# Designing a minibinder against a DUF1572 protein

The target is a DUF1572 domain-containing protein from Bacteroidota, and the sequence used here may be just one domain of it.

Target sequence: MTVFQSEFVAQSIFRIDENPPRIRKCLDLLSETEVWQRPSNSSNSIGNLILHLCGNVRQYAISSLGNLPDKRQRDKEFESKGGYSKAELIFLFEDTINEAKAVIREVNNTEWVKERNVQGFNFTGIAILIHVVEHLSYHTGQIAFYTKLLRDQQLGFYDDMDLNIKNDND

The site is mostly helical, with a few loop residues at its edges. The binder is a 78-residue miniprotein that meets it mainly with two helices.

Starting binder: SDDDEEEEKFFKLLDRLAKRMKRAIKRYKKGKKTEKQFSNSMESIFDSLMSLFELFGVDPEEADKILLFFLFLLIFFF

A model of the two together, with the target as the first chain:
Amino acid sequence: MTVFQSEFVAQSIFRIDENPPRIRKCLDLLSETEVWQRPSNSSNSIGNLILHLCGNVRQYAISSLGNLPDKRQRDKEFESKGGYSKAELIFLFEDTINEAKAVIREVNNTEWVKERNVQGFNFTGIAILIHVVEHLSYHTGQIAFYTKLLRDQQLGFYDDMDLNIKNDND
Amino acid sequence: SDDDEEEEKFFKLLDRLAKRMKRAIKRYKKGKKTEKQFSNSMESIFDSLMSLFELFGVDPEEADKILLFFLFLLIFFF
Repeated sequence: MTVFQSEFVAQSIFRIDENPPRIRKCLDLLSETEVWQRPSNSSNSIGNLILHLCGNVRQYAISSLGNLPDKRQRDKEFESKGGYSKAELIFLFEDTINEAKAVIREVNNTEWVKERNVQGFNFTGIAILIHVVEHLSYHTGQIAFYTKLLRDQQLGFYDDMDLNIKNDND
Repeated sequence: SDDDEEEEKFFKLLDRLAKRMKRAIKRYKKGKKTEKQFSNSMESIFDSLMSLFELFGVDPEEADKILLFFLFLLIFFF
């Protein structure tokens, strides 16, 4: 693995790893009912979004990059109105992320520039991993926003950090 | 809310991990995983087992029985 490939994988995993603790914190604050509450008829519940994240990560990282069968039923991710507890959702999400990271670390060097069909799109391995990173962050942001809307509470993702520190560029 | 329904969901999650272990063993024996990759897969699977026990409040004696089952799978398929 080249230095560039090693850094790309490491930084991608770092960004992927930002999502599970944020989602777990959101679910810790919410009731079982609130997890399945839709903000509007045109919007998905937090439960739907978590199932959707699991399905997308599995299809793109595990199935495509990992060359495993794709058994995703995407429509069912958005049709669910319950039937998963917070414990089930947390486990499924965190376990899916763990499986995906193992696959990402095992990807052969040539696969990063090799195109393949995933979900009907023709993407390289790099494009797939960038999508996984972006998509996770996108929906984690939606989950965090809606959690704050429901609870009117800060989530404290950065409580241990001073984010007002400026770059020291003399 | 039915105890039988919750038990069935728990066993489905266990089966998910057992299937992953069986696949990792098969791939390792076929030379599709290095020793380090296999070791990492086992560590990840047992980490997920511990998370499952924590999230579902599994008592230590039941957890020990489940861990022995996963150890048996590992030994049996080697």

At the start, binder L13, L17, L52 and L55 pack against target F91. Farther along the site, binder R16 and R20 form salt bridges with target D95, R20 also pairs with target E99, and binder S48 hydrogen-bonds to D95.

Every structure and every effect on binding described here comes from computation, not from an experiment. Each mutant is built on the incumbent, the best design so far, and compared with it. Edits always refer to the binder.

## 1. K32E and K36S

This mutant combines K32E in the binder's loop with K36S in helix 2, and it is predicted to bind better. Neither position touches the target steadily, before or after, so direct contacts don't explain the gain. Removing two lysines makes the binder more negative, which might matter indirectly. Both edits enter the incumbent.

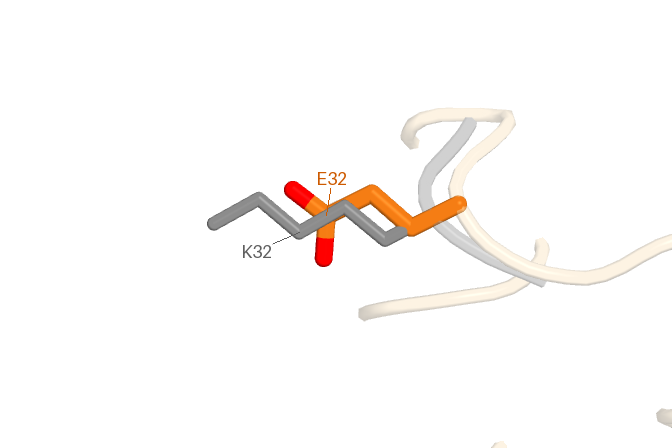
K32E, with no target residue near enough to draw; close-ups show the old side chain in gray, the new one in orange and target residues in blue. Each close-up shows one of several predicted models, with close polar atoms joined by dashes; the discussion ignores those that don't recur across predictions.

## 2. R20K

R20K, in helix 1, is predicted to be advantageous. The lysine keeps arginine's salt bridges to target D95 and E99 and still sits near the like-charged target R58, but no longer packs on E99.

Elsewhere, binder S36 and N40 gain hydrogen bonds to target E106, and N40 packs on target A102. Binder K9, L13 and R16 lose contacts with target G83, L92 and T96, respectively. Perhaps the slimmer cation lets helix 2 settle more closely while still serving the acidic patch. K20 is carried forward.

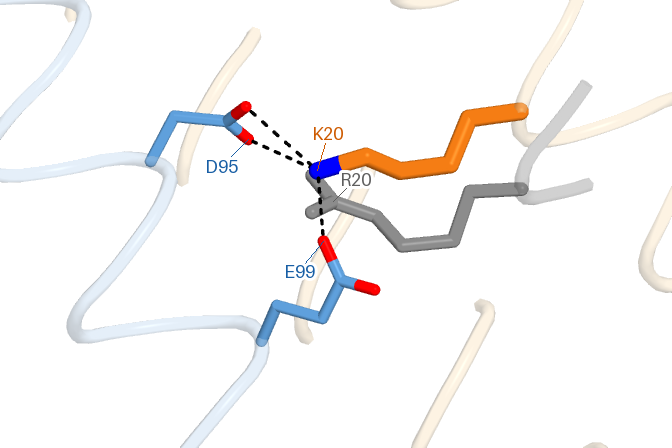
R20K beside target D95 and E99.

## 3. R16I, L52I and L55V

With R16I in helix 1 and L52I and L55V in helix 2, the binder is predicted to bind worse. Binder R16 supplies a salt bridge to target D95 and packing on L92, whereas isoleucine only grazes target F91. Binder I52 still packs on F91, but the shorter V55 lets go of F91 and R24, keeping target I90 and adding A87.

The missing salt bridge and the thinner cover over F91 are both plausible costs, though this mutant cannot separate them. The incumbent stays.

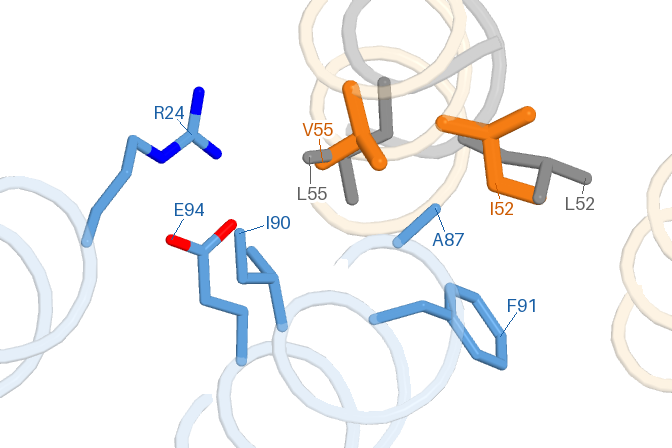
L55V and L52I with target R24, A87, I90, F91 and E94.

## 4. L17W, Q37L and L52M

Together, L17W, Q37L and L52M are predicted to be severely damaging. The model no longer places the binder reliably, so there are no new contacts to read. In the incumbent, binder L17 and L52 both lie against target F91, and Q37 rests on target E106.

Tryptophan may crowd the packing around F91, and leucine offers nothing polar to a glutamate, but any of the three edits could be responsible. None is kept.

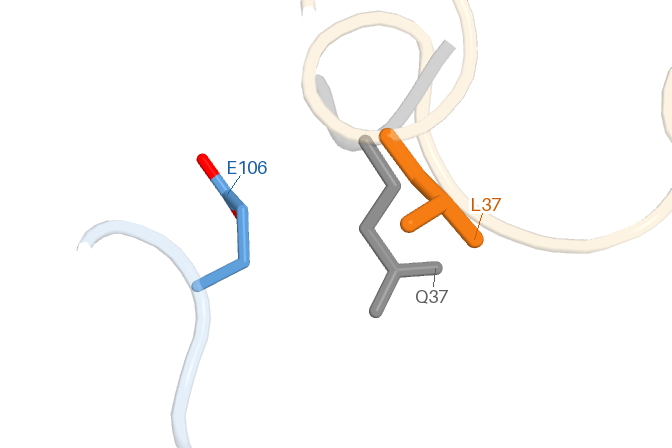
Q37L near target E106, with the mutant overlaid on the incumbent's pose.

## 5. N40S

The helix 2 edit N40S is predicted to be tolerated, with no clear change either way. Like asparagine, serine packs on target A102 and E106 and hydrogen-bonds to E106. A hydroxyl seems able to stand in for the amide as a donor to the carboxylate. With nothing gained, the incumbent keeps N40.

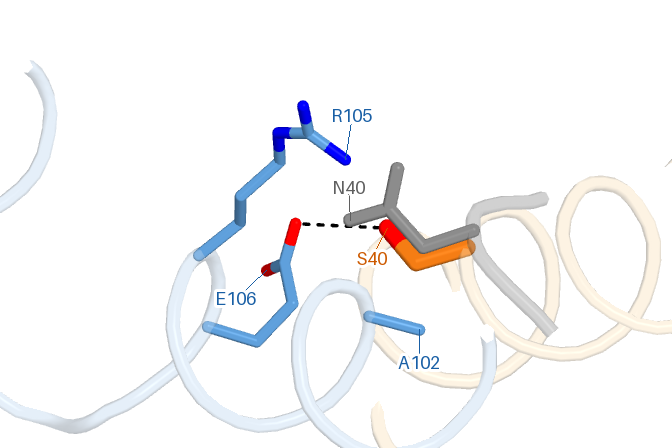
N40S next to target A102, R105 and E106.

## 6. S48K

Introducing S48K in helix 2 gives a mutant predicted to bind far worse. In the incumbent, this serine packs on target F91 and D95 and hydrogen-bonds to D95 and N98. With lysine, no dependable binding arrangement emerges.

A positive charge beside an aspartate looks attractive on paper. The likely trouble is space: serine lies so close to the target helix that a long side chain may have nowhere to go. S48 stays.

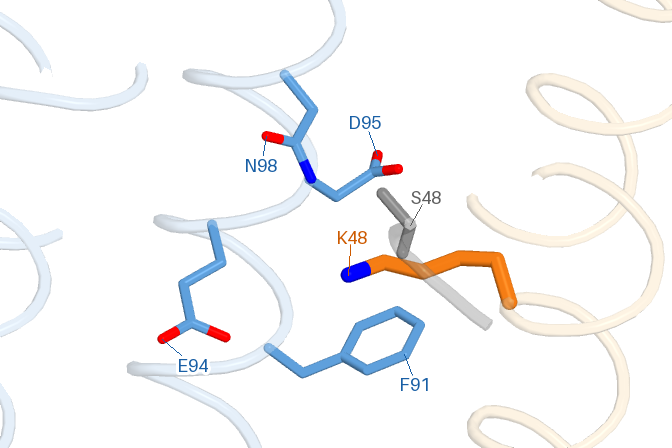
S48K among target F91, E94, D95 and N98.

## 7. K20R, N40A and S48L

The combination of K20R, N40A and S48L is predicted to be strongly damaging. Binder L48 still packs on target F91 and D95 but cannot make serine's hydrogen bonds. A40 loses steady contact with target A102 and E106, and R20 pairs with target D95 while only packing on E99.

The binder also shifts, and its L17, S36 and S44 lose contact with target F91, E106 and N98, respectively. Extra bulk at position 48 would fit the S48K result, but all three edits give up polar interactions and may share the blame. The incumbent is unchanged.

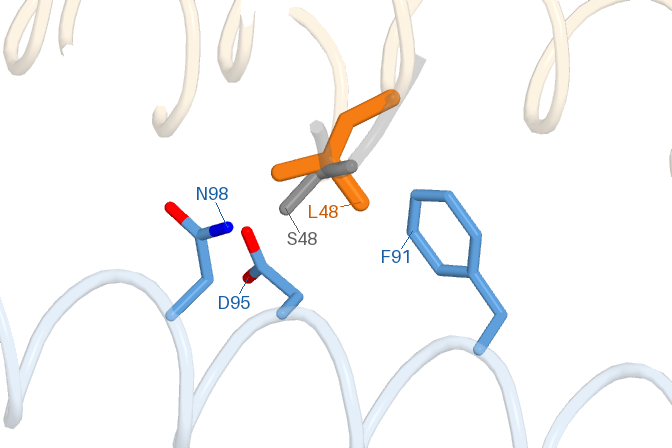
S48L against target F91, D95 and N98.

## 8. R16V, L17R and S51G

A mutant carrying R16V, L17R and S51G is predicted to bind much worse. Binder V16 has no steady contact, and R17 takes over the salt bridge to target D95 instead of packing on F91 as leucine does. In helix 2, G51 loses serine's hydrogen bond to target E94 and only brushes F91.

The binder moves, gaining polar contacts with target E106 while its L13 also leaves F91. Those additions apparently cannot repay the lost hydrophobic packing, and glycine may weaken the helix too. These edits are dropped.

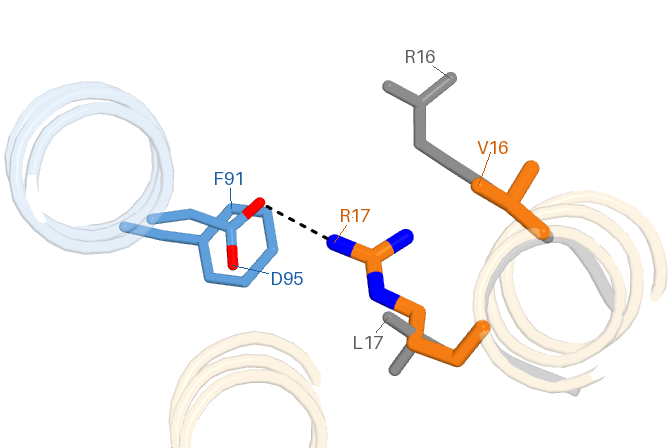
R16V and L17R near target F91 and D95, with the incumbent overlaid on the mutant's pose.

## 9. S41M, E54D and L55I

Three helix 2 edits, S41M, E54D and L55I, are together predicted to be advantageous. Where serine only grazes target A102, binder M41 packs on target E99. D54 preserves the salt bridge to target R24 with a shorter side chain. I55 trades packing on R24 for target A87 while keeping I90 and F91, so it holds the aromatic contact that V55 loses.

Elsewhere, binder K9 loses its salt bridge to target E88 but packs on S85, binder R27 reaches target L68, and binder K33 hydrogen-bonds to the backbone of target G66. Broader packing may explain the gain, though no single edit can be credited. This mutant becomes the incumbent.

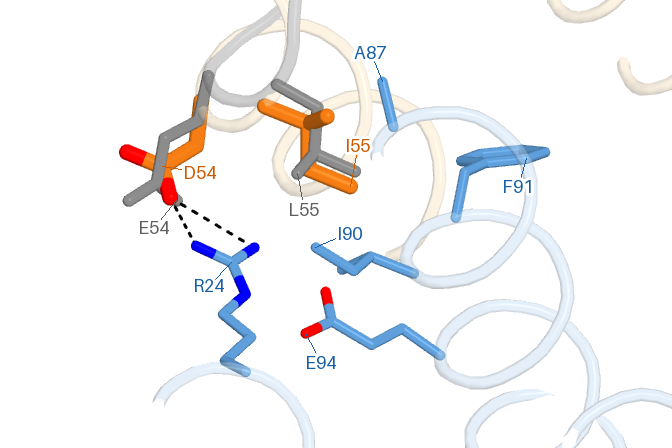
L55I and E54D with target R24, A87, I90, F91 and E94.

## 10. K33S and N40S

Pairing K33S in the loop with N40S is predicted to leave binding about the same. Binder S33 loses the hydrogen bond to the backbone of target G66, while S40 keeps the contacts with target A102 and E106. The loop's hydrogen bond therefore seems to contribute little. Neither edit is adopted.

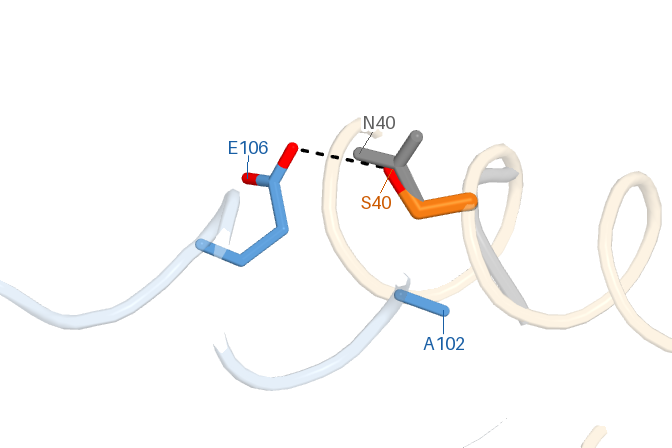
N40S beside target A102 and E106.

## 11. L13R

On its own, L13R in helix 1 is predicted to be highly damaging. Arginine retains leucine's packing on target E88 and F91 and even adds a salt bridge to E88, while binder R16 loses its packing on target L92.

These contacts hardly account for so large a drop. One possibility is that partly burying a charge beside F91 costs more than the salt bridge returns. The incumbent keeps L13.

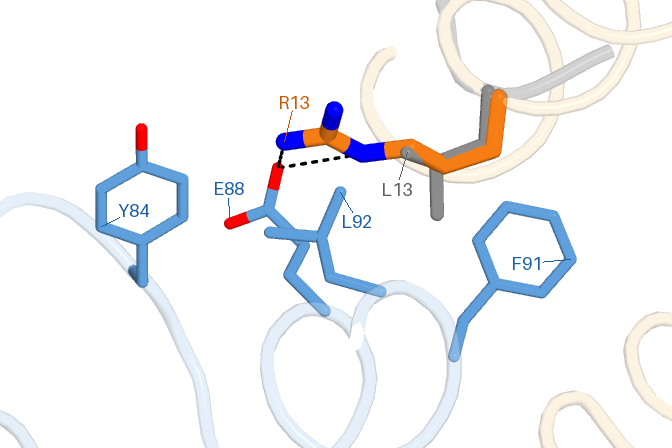
L13R among target Y84, E88, F91 and L92.

## 12. S48Y

With S48Y, the binder is predicted to bind far worse. The model finds no convincing placement for it, so nothing can be seen replacing serine's hydrogen bonds to target D95 and N98. Tyrosine also has a hydroxyl, but carries it at the far end of a large ring. As with lysine and leucine, lack of room is a reasonable inference, and S48 remains.

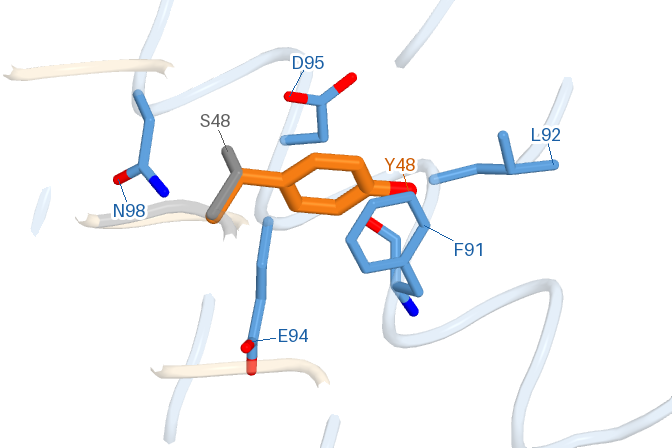
S48Y near target F91, L92, E94, D95 and N98, with the mutant overlaid on the incumbent's pose.

## 13. L17F, K33Y and D47F

The aromatic edits L17F, K33Y and D47F are jointly predicted to be very damaging. Binder F17 still packs on target F91. Y33 exchanges the hydrogen bond to target G66 for a glancing contact with L68, and F47 in helix 2 only skims target N98, as aspartate does.

Binder K9 regains its salt bridge to target E88 and I55 reaches target R24, but K9, L13 and K20 lose packing on target S85, E88 and E99, respectively. The larger ring at position 17 may nudge helix 1 out of place, although the contacts don't settle the cause. The incumbent stands.

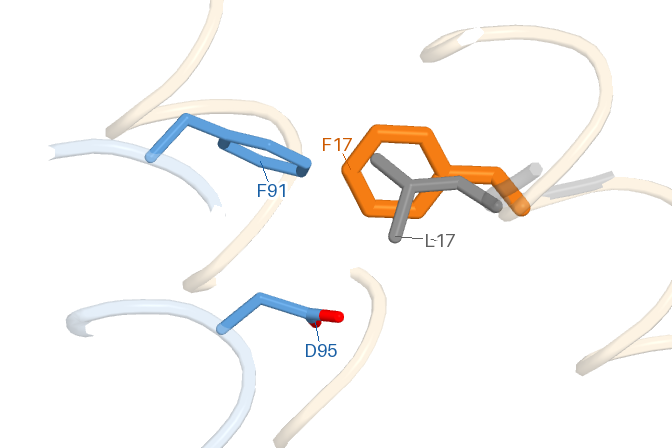
L17F beside target F91 and D95.

## 14. L13D, S48D and L52S

Combining L13D, S48D and L52S yields a binder predicted to bind much worse. It has no reliable placement on the target. The edits replace two leucines that cover target F91 with polar residues, and put a carboxylate where serine hydrogen-bonds to target D95. Lost hydrophobic packing and charge repulsion could both contribute. All three edits are discarded.

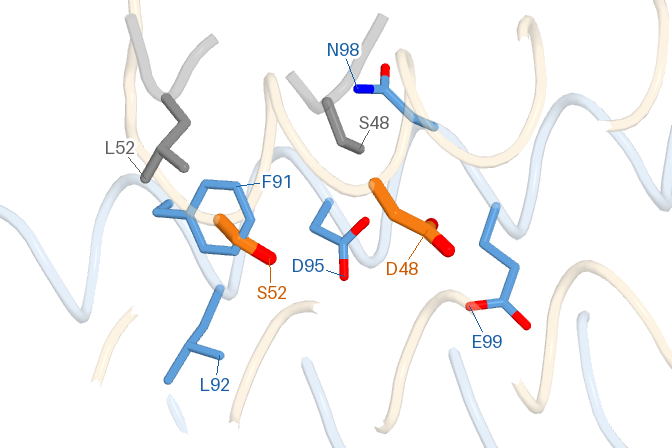
S48D and L52S near target F91, L92, D95, N98 and E99, with the mutant overlaid on the incumbent's pose.

## 15. N40S

Tested alone on the current incumbent, N40S is again predicted to be tolerated, with no clear benefit. Serine still packs on target A102 and E106, but its hydrogen bond now goes to the backbone of A102 instead of to E106. Either acceptor seems adequate. N40 is retained.

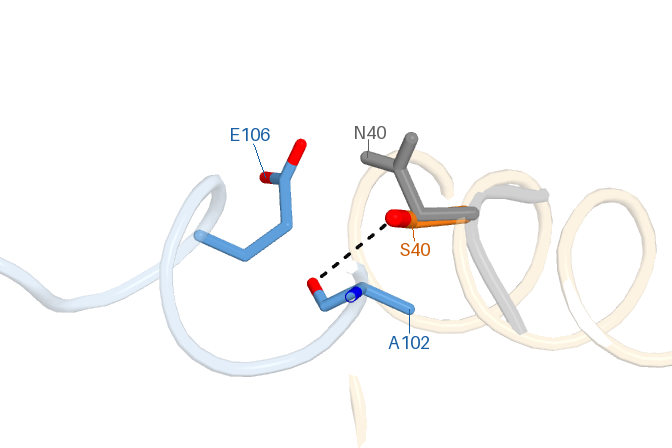
N40S with target A102 and E106.

## What this target wants

The best design is mutant 9, which carries R20K, K32E, K36S, S41M, E54D and L55I. It is predicted to bind far better than the starting binder, and its interface is modelled with confidence.

Final binder: SDDDEEEEKFFKLLDRLAKKMKRAIKRYKKGEKTESQFSNMMESIFDSLMSLFDIFGVDPEEADKILLFFLFLLIFFF

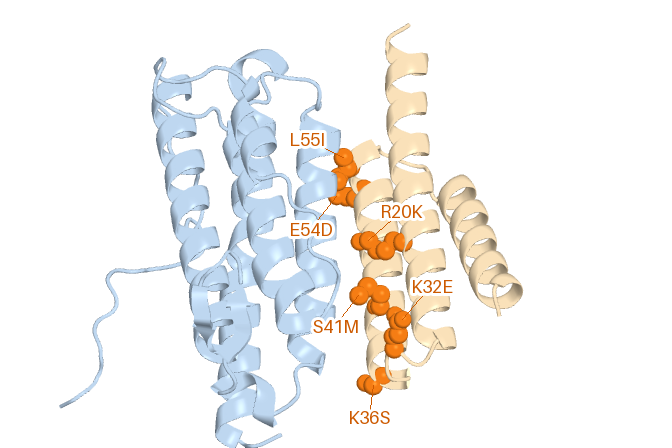
The final complex, with the target in pale blue, the binder in pale orange and side chains that differ from the start as orange spheres.

The predictions favor medium-sized aliphatic side chains around target F91: leucine at binder positions 13, 17 and 52, and isoleucine or leucine at 55. Next to them, they favor serine at 48, small enough to fit against the target helix while hydrogen-bonding to D95 and N98.

Around this center, the better-predicted designs match the target's charges. Binder R16 and K20 serve the acidic patch of target D95 and E99, binder S51 hydrogen-bonds to target E94, and an acid at binder 54 pairs with target R24. Toward target A102 and E106, asparagine and serine do equally well at binder 40, and the loop contact from binder K33 looks dispensable.

The clearest things to avoid, each predicted from a single edit, are a long or bulky side chain at 48 and arginine at 13. Mutants with aromatic or charged residues at 17, or without the arginine at 16, also fare poorly, though always alongside other edits. In these predictions, a new salt bridge does not make up for disturbing the hydrophobic residues around target F91.